Scientist: The target is the PemK-like protein from Rhodobacterales, and the binder is a nanobody.

Target sequence: MTDSDTPKIGQVWRYPYLWSHEADAGRIEGAKQRPTAVSLLTTNKEGEDVVMLVPLTTLDPAGNPFAVKVPETELRRAGLDPAVQAWVIANEYNFEAYKRTYYLEPGAHQGQFSSMFIKLVQGKMVEAIKSRKAKGVSRN

Starting design: DVQLQESGGGLVQAGGSLRLSCAASGSTDLLLMMGWWRQAPGKEREFVARIDVHDDTVLADSVKGRFTISIDSAENTLALQMNRLKPEDTAVYYCFAIAGRKYWGQGTQVTVSS

A model of the two together, with the target as the first chain:
């Protein structure tokens, strides 16, 4: 993966997202691809660059304080149908060392949230992590 | 943006101790992790230690039992206590932080003489 293929914060990708409940039930692959946002970049102890990805859903999150409703303008930025209500779920994430995985495939990048919107998502994600309410699933 | 300022490097004899510090300033509300990497001449940058917002620590095998990492969360100041230093610990030590993205300090030289 070249530097031009490096995931960037705010990008929305079609990604085979694996929910924490599915992983807990023993699944190792997501059932289908869904819009998924690059939220945070971190590093592991081996020195690899790690991307943290949060899922989008059209299912009403019903009281989840870490769900962030996606405004119409941000749906357009993300390459999504602006007529459909959607939320980012910031207390779930997949993570991977993206340089040695195939899940962030070229051509799957479909849009990018504004810097203002992704910072709001990051804030919710950090809040969830600090309060121990975030669940992460490794895709390596 | 986050700014990292390292201090505490220097020259020390083998068996001695040094304490490195790294102060984080700027937009630190997203801070999740801080740590240290080092780079000796002619070698690749090597992980040393990290600490997250829950005070969970990870140290490289080569420094376990000799180095201790801590953070003063009130001041966002990272410390690396280095004891029983060896000539092999000679390197430039870089502070890093994860706060939305990854940030690096400028590095501080540690030289351990025989």
């Amino acid at each position: 993966m070249t530097d031009s293929d490096t995931p960037k914060i705010g990008q929305v990708w079609r990604y085979p997202y694996l929910w924490s409940h599915e992983a807990d039930a023993g699944r190792i692959e997501g059932a289908k691809q869904r819009p998924t946002a690059v939220s945070l970049l971190t590093t592991n102890k081996e020195g690899e660059d790690v991307v943290m990805l949060v899922p989008l859903t059209t299912l009403d999150p019903a009281g989840n304080p870490f769900a962030v409703k996606v405004p119409e303008t941000e749906l357009r930025r993300a390459g999504l149908d602006p007529a459909v209500q959607a939320w980012v779920i910031a207390n779930e994430y997949n993570f991977e060392a993206y340089k040695r995985t195939y899940y962030l495939e070229p051509g799957a990048h479909q849009g990018q949230f504004s810097s203002m919107f992704i910072k709001l998502v990051q804030g919710k994600m950090v809040e969830a992590i600090k309060s121990r309410k975030a669940k992460g699933v490794s895709r390596n | 943006d986050v700014q990292l300022q390292e201090s505490g490097g220097g020259l020390v004899q083998a068996g001695g101790s040094l304490r490195l510090s790294c102060a984080a300033s700027g937009s630190t509300d997203l801070l999740l992790m801080m740590g240290w990497w080092r780079q000796a001449p002619g070698k690749e940058r090597e992980f040393v230690a990290r600490i997250d917002v829950h005070d969970d620590t990870v140290l490289a095998d080569s420094v376990k039992g000799r180095f201790t990492i801590s953070i003063d969360s009130a001041e966002n100041t990272l410390a690396l206590q280095m004891n029983r230093l060896k000539p092999e610990d000679t390197a430039v030590y870089y502070c890093f932080a994860i706060a939305g993205r990854k940030y690096w300090g400028q590095g501080t030289q540690v030289t351990v003489s025989s």

The structures and the binding outcomes here are all computed, judged from models of the complex, and none is measured.

Scientist: The first mutant changes two CDR1 residues of the starting design: leucine 30 to threonine and leucine 32 to tryptophan. How does it do?

Colleague: It is predicted to bind far more weakly. In the starting design, the binder's Leu30 rests against the target's Gln122 and Val126, and its Leu32 against the target's Val126 and Ile129. With the mutations, the model no longer places the binder reliably, so there are no new contacts to read. Threonine is smaller and more polar than leucine, which may cost greasy contact, but the two mutations can't be separated.

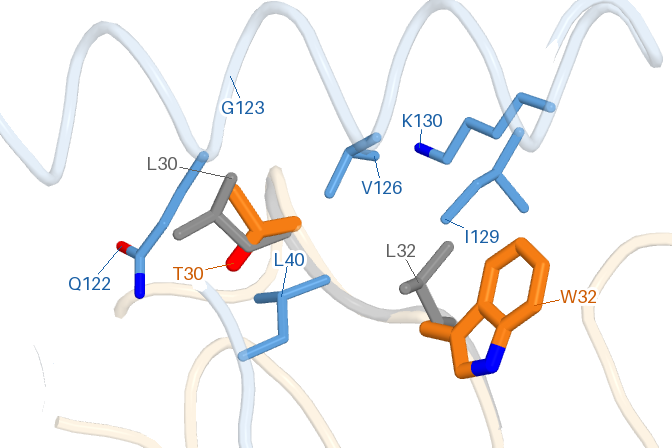
Leucine 30 to threonine and leucine 32 to tryptophan, laid onto the earlier design's pose, near the target's Gln122, Val126 and Ile129; old side chains are gray, new ones orange and target residues blue. Each close-up shows one of several predicted models, with close polar atoms joined by dashes; the text follows the consensus of the predictions, so the two can differ.

Scientist: So the starting design is still the best design so far. On it, leucine 30 to phenylalanine in CDR1, with valine 58 to glutamate in CDR2?

Colleague: That mutant is a poorer predicted binder, though this time the pose holds. Phe30 keeps the target's Gln122 and Val126 and adds Gly123. Val58 lies against the target's Lys45, and Glu58 forms a salt bridge, a pairing of opposite charges, with that same lysine. Elsewhere, the binder's Arg50 loses its hydrogen bond to the backbone of the target's Thr43, and His54 loses its contact with Ile129. Those losses may outweigh the gains, which shows that a new salt bridge doesn't guarantee a better prediction.

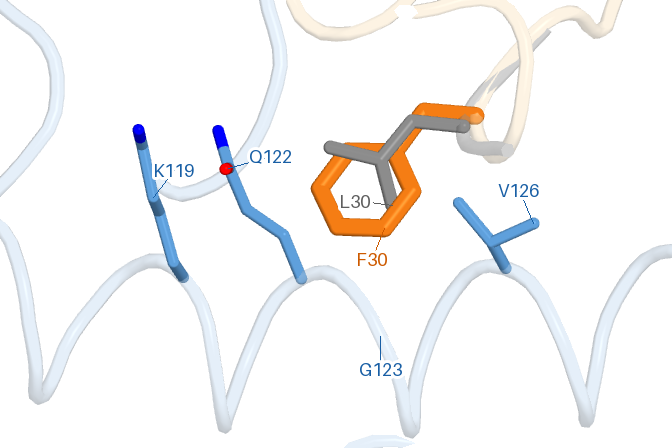
Leucine 30 to phenylalanine, beside the target's Lys119, Gln122, Gly123 and Val126.

Scientist: Again on the starting design: histidine 54 to tryptophan in CDR2 and isoleucine 98 to lysine in CDR3?

Colleague: Predicted binding is far weaker. His54 starts out touching the target's Ile129 and Arg132, and its side chain hydrogen-bonds to the backbone of Ile129 and Lys130. Ile98 sits against the target's Thr42. The mutant has no dependable pose. Lysine swaps a greasy side chain for a charged one at 98, a plausible cost, but the tryptophan could equally be to blame.

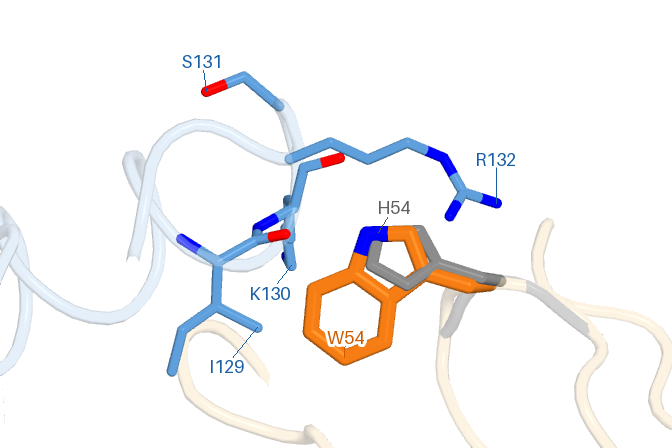
Histidine 54 to tryptophan, laid onto the earlier design's pose, near the target's Ile129, Lys130, Ser131 and Arg132.

Scientist: Same parent, next pair: aspartate 29 to valine in CDR1 and arginine 50 to asparagine in CDR2?

Colleague: This one is also a much poorer predicted binder. Asp29 only grazes the target's Val126 and Lys130, while the side chain of Arg50 hydrogen-bonds to the backbone of the target's Thr43. The model of the mutant is too uncertain to show what replaces them. Asparagine is shorter than arginine and may not reach Thr43, though the valine came along too.

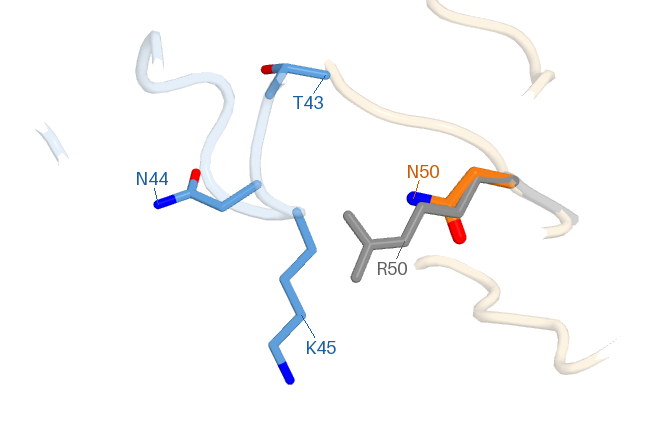
Arginine 50 to asparagine, laid onto the earlier design's pose, near the target's Thr43, Asn44 and Lys45.

Scientist: Still from the starting design, two CDR3 neighbors: arginine 101 to asparagine and lysine 102 to arginine?

Colleague: The mutant is predicted to bind more tightly, so it becomes the best design so far. Arg101 has only slight contact with the target's Ile9 and Leu41; Asn101 settles against Ile9. Lys102 makes a salt bridge with the target's Asp49. Arg102 keeps it, touches Leu41 and Thr42, and hydrogen-bonds to Thr43. Arginine can form more hydrogen bonds than lysine, which may help here. The gain comes even though Arg50 loses its bond to the backbone of Thr43.

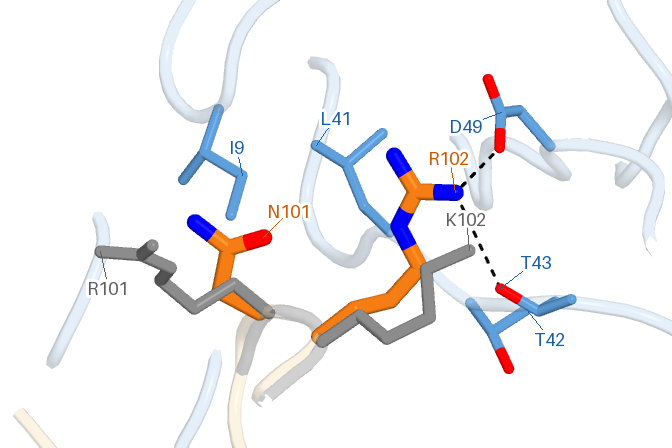
Arginine 101 to asparagine and lysine 102 to arginine, near the target's Ile9, Leu41, Thr42, Thr43 and Asp49.

Scientist: On that new best design, aspartate 29 to glutamate in CDR1 and aspartate 56 to glutamate in CDR2?

Colleague: It is a better predicted binder and is carried forward. Glu29 makes the same faint contact with the target's Val126 and Lys130 as Asp29 did. Asp56 has no lasting partner on the target, whereas Glu56 forms a salt bridge with the target's Arg132. Both residues carry a negative charge, but glutamate is longer, so extra reach is a reasonable inference. The pair was scored together, so position 56 can't take sole credit.

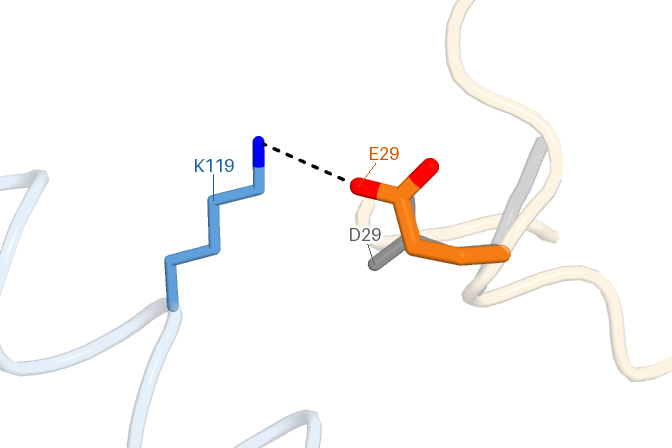
Aspartate 29 to glutamate, beside the target's Lys119.

Scientist: With those glutamates in place, histidine 54 to aspartate in CDR2 and isoleucine 98 to histidine in CDR3?

Colleague: The prediction drops sharply, to far weaker binding. His54 touches the target's Ile129, Lys130 and Arg132 and bonds to the backbone of the first two; Ile98 still sits on Thr42. The mutant gives no trustworthy pose. Aspartate beside a lysine and an arginine looks sensible on charge alone, so the contacts don't explain the failure. The more polar histidine at 98 may contribute.

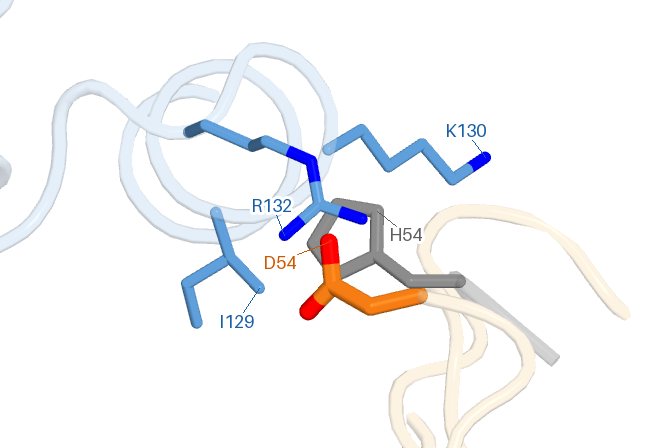
Histidine 54 to aspartate, laid onto the earlier design's pose, near the target's Ile129, Lys130 and Arg132.

Scientist: The best design so far is unchanged, then. What about asparagine 101 to phenylalanine and arginine 102 to lysine, both in CDR3?

Colleague: That is a far poorer predicted binder. Phe101 still rests on the target's Ile9, as Asn101 did. Lys102 keeps the salt bridge with the target's Asp49 but loses Arg102's contacts with Leu41 and Thr42 and its hydrogen bonds to Thr43 and the backbone of Thr42. The binder's framework Trp37 also lets go of Lys45. Lysine's smaller capacity for hydrogen bonds fits the loss at 102, but phenylalanine's share is unknown.

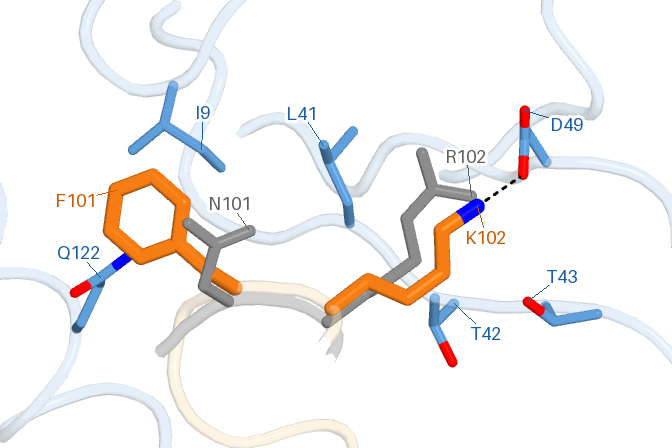
Asparagine 101 to phenylalanine and arginine 102 to lysine, near the target's Ile9, Leu41, Thr42, Thr43, Asp49 and Gln122.

Scientist: Keeping Asn101 and Arg102, histidine 54 to leucine in CDR2 and isoleucine 98 to leucine in CDR3?

Colleague: Predicted binding is tighter, and this mutant is the new best design so far. Leu54 lies against the target's Lys130 and Arg132, but gives up the contact with Ile129 and the hydrogen bonds that His54 made to the backbone of Ile129 and Lys130. Leu98 holds the same place on Thr42 as Ile98. The listed contacts go down, not up, so they don't explain the gain.

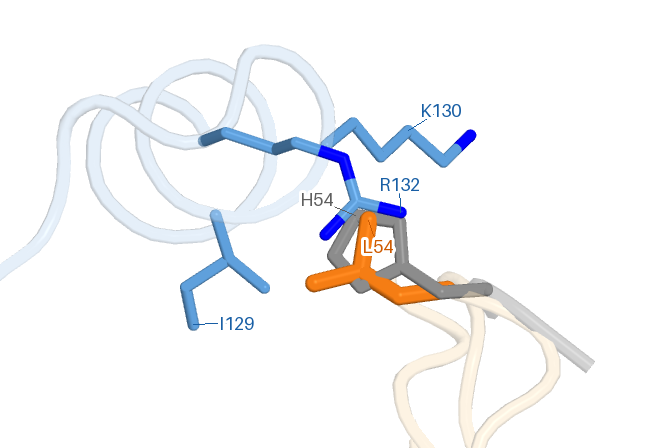
Histidine 54 to leucine, near the target's Ile129, Lys130 and Arg132.

Scientist: Building on the two new leucines, leucine 32 to tyrosine in CDR1 and valine 53 to glutamate in CDR2?

Colleague: This mutant is predicted to bind far more weakly. Leu32 sits against the target's Val126 and Ile129, and Val53 against Lys130. After the change, the placement can't be relied on. Glutamate could in principle pair with Lys130, so charge gives no easy answer. Tyrosine's polar hydroxyl may suit the greasy Val126 and Ile129 less well than leucine does.

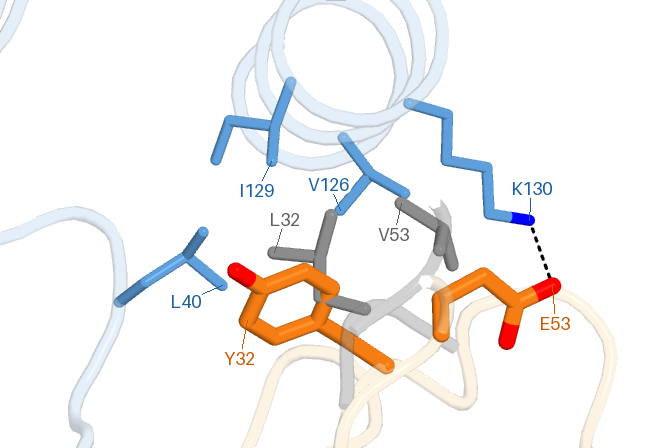
Leucine 32 to tyrosine and valine 53 to glutamate, near the target's Leu40, Val126, Ile129 and Lys130.

Scientist: From the same best design, valine 58 to leucine in CDR2 and leucine 98 to asparagine in CDR3?

Colleague: It is a much poorer predicted binder. Val58 has by now only a marginal contact with the target's Lys45, while Leu98 rests on Thr42. No firm pose comes back for the mutant. The valine-to-leucine change is mild, so the polar asparagine is the likelier suspect, but that remains an inference.

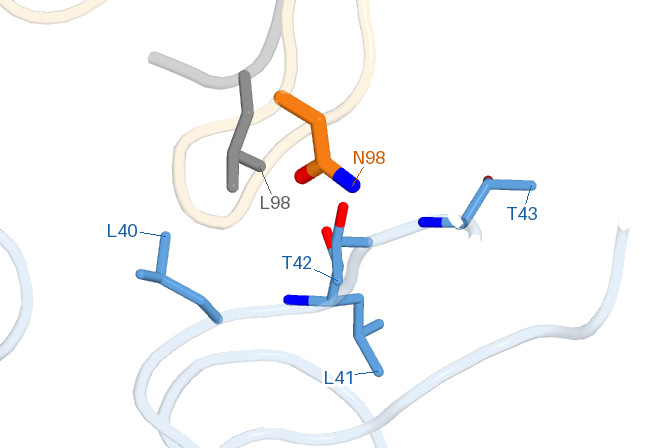
Leucine 98 to asparagine, laid onto the earlier design's pose, near the target's Leu40, Leu41, Thr42 and Thr43.

Scientist: Next, valine 53 to glutamate again, this time with glycine 100 to arginine in CDR3?

Colleague: Predicted binding is again far weaker. Val53 touches the target's Lys130, and Gly100 uses its own backbone to hydrogen-bond to the target's Gln122. The mutant's pose is unclear, so the fate of both contacts is unknown. Glycine has almost no side chain, and a large, charged arginine may simply not fit there.

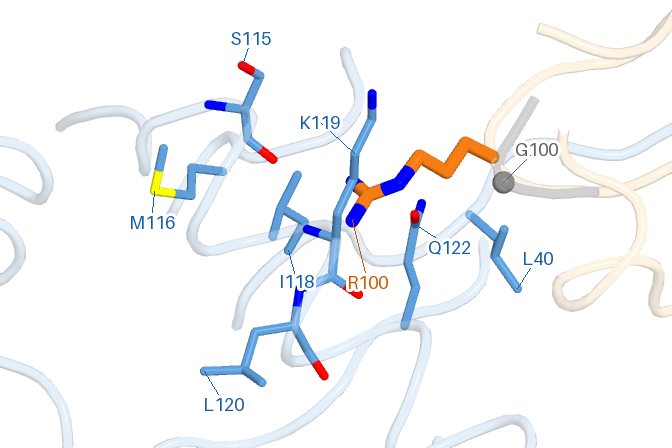
Glycine 100 to arginine, laid onto the earlier design's pose, near the target's Leu40, Ser115, Met116, Ile118, Lys119, Leu120 and Gln122.

Scientist: Two CDR2 changes on the same parent: leucine 54 to serine and glutamate 56 to aspartate?

Colleague: The prediction is about the same, so the best design so far stays in place. Ser54 loses the target's Lys130 but still touches Arg132, and its backbone hydrogen-bonds to it. Asp56 drops Glu56's salt bridge with Arg132, as expected of a shorter side chain. Leu30 gains contact with the target's Lys119, and Leu98 with Leu40. Gains and losses may roughly cancel.

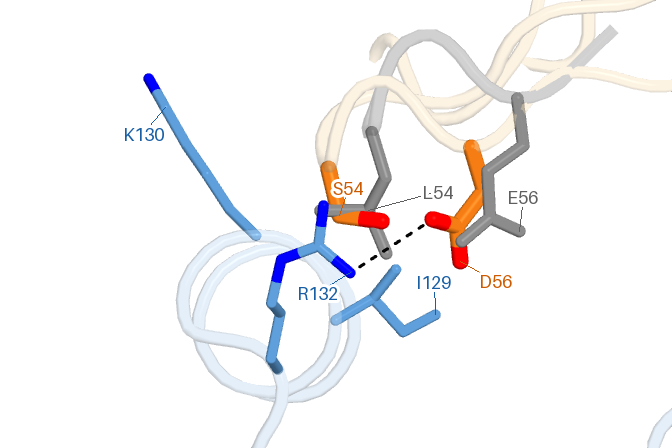
Leucine 54 to serine and glutamate 56 to aspartate, near the target's Ile129, Lys130 and Arg132.

Scientist: Keeping Leu54 and Glu56, valine 53 to alanine in CDR2 and leucine 98 to arginine in CDR3?

Colleague: That mutant is predicted to bind far more weakly. Val53 gives up its place on the target's Lys130 for a smaller alanine, and Leu98 its place on Thr42 for a charged arginine. The model can't settle on a pose. Lost greasy surface at either position could matter, and nothing here separates them.

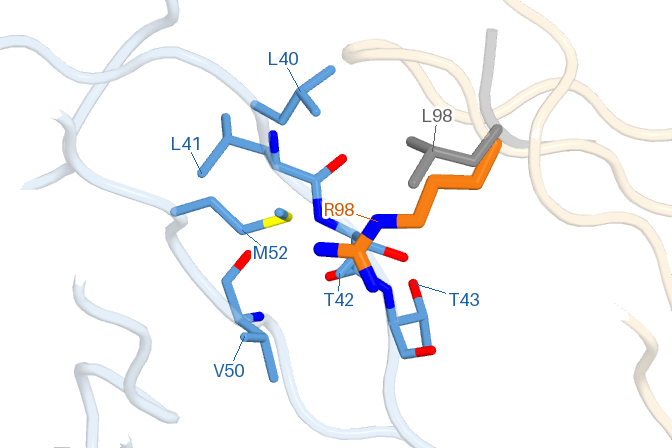
Leucine 98 to arginine, laid onto the earlier design's pose, near the target's Leu40, Leu41, Thr42, Thr43, Val50 and Met52.

Scientist: Back in CDR1, glutamate 29 to alanine and leucine 30 to alanine?

Colleague: It is a far poorer predicted binder, although its contacts can still be read. Ala29 touches the target only lightly, as Glu29 did. Leu30 rests on the target's Gln122; Ala30 loses that and merely brushes Val126. Alanine's small side chain plausibly leaves too little contact at 30, but losing the charge at 29 may count as well.

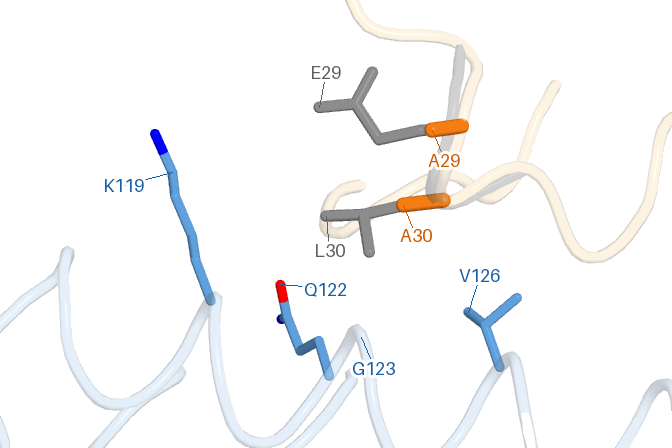
Glutamate 29 to alanine and leucine 30 to alanine, near the target's Lys119, Gln122, Gly123 and Val126.

Scientist: And leucine 30 to tyrosine in CDR1 with arginine 102 to tryptophan in CDR3?

Colleague: Predicted binding falls a long way here too. Leu30 sits on the target's Gln122, and Arg102 combines a salt bridge to Asp49 with hydrogen bonds to Thr43 and the backbone of Thr42. The mutant has no pose worth interpreting. Tryptophan has no charge, so it can't form a salt bridge with Asp49, a likely cost, though Tyr30 may add its own.

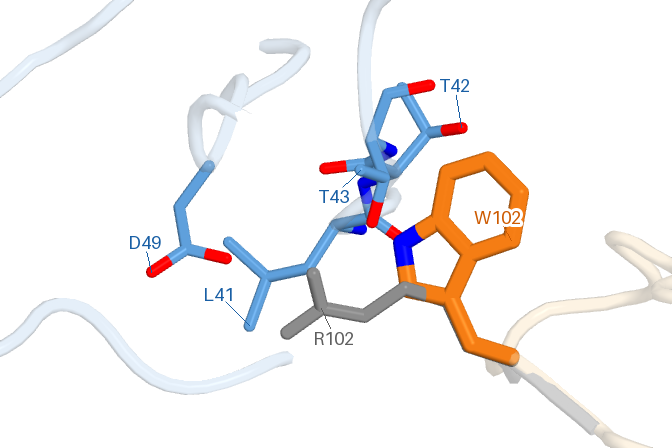
Arginine 102 to tryptophan, laid onto the earlier design's pose, near the target's Leu41, Thr42, Thr43 and Asp49.

Scientist: That was the last mutant. Which design ends up on top?

Colleague: The one carrying Glu29, Leu54, Glu56, Leu98, Asn101 and Arg102. It is predicted to bind far more tightly than the starting design.

Final design: DVQLQESGGGLVQAGGSLRLSCAASGSTELLLMMGWWRQAPGKEREFVARIDVLDETVLADSVKGRFTISIDSAENTLALQMNRLKPEDTAVYYCFALAGNRYWGQGTQVTVSS

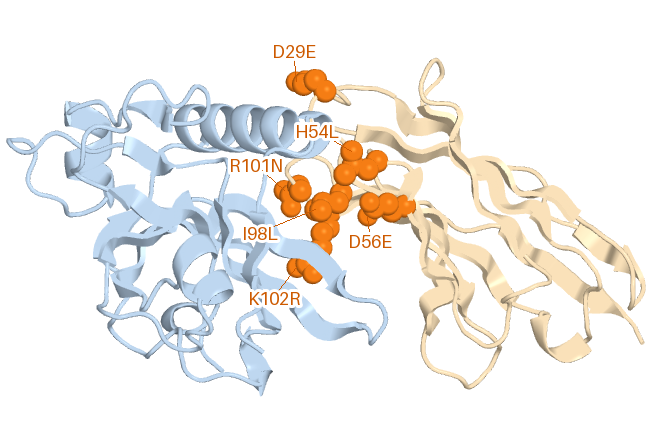
The whole final complex, with the target in pale blue, the binder in pale orange and the side chains that differ from the start as orange spheres.

Scientist: What does this target want from a binder, then?

Colleague: The predictions favor greasy, mid-sized side chains along much of the interface. Leucine at 30 meets the target's Gln122, and threonine, phenylalanine, alanine and tyrosine there all came in poorer mutants. Leucine at 32 covers Val126 and Ile129; valine at 53 covers Lys130. Leucine at 98 sits on Thr42, where lysine, histidine, asparagine and arginine all came in failing pairs.

Charge pays at 102: arginine reaches the target's Asp49, Thr42 and Thr43, and asparagine is a good neighbor at 101. Glutamate at 56 can pair with Arg132, but losing that bridge alongside leucine 54 to serine changed little, so it looks helpful rather than essential. Position 54 accepts leucine or serine, while tryptophan and aspartate came in failing pairs. Glycine is the safer choice at 100.

Scientist: And what should be avoided?

Colleague: Polar or charged residues at 98, changes to Leu30, and trust in charge matching alone: glutamate at 53, facing Lys130, failed in both its mutants. Every mutant carried two mutations, so the blame at any one position stays tentative, most of all where only one pair tested it, as at 50 and 100.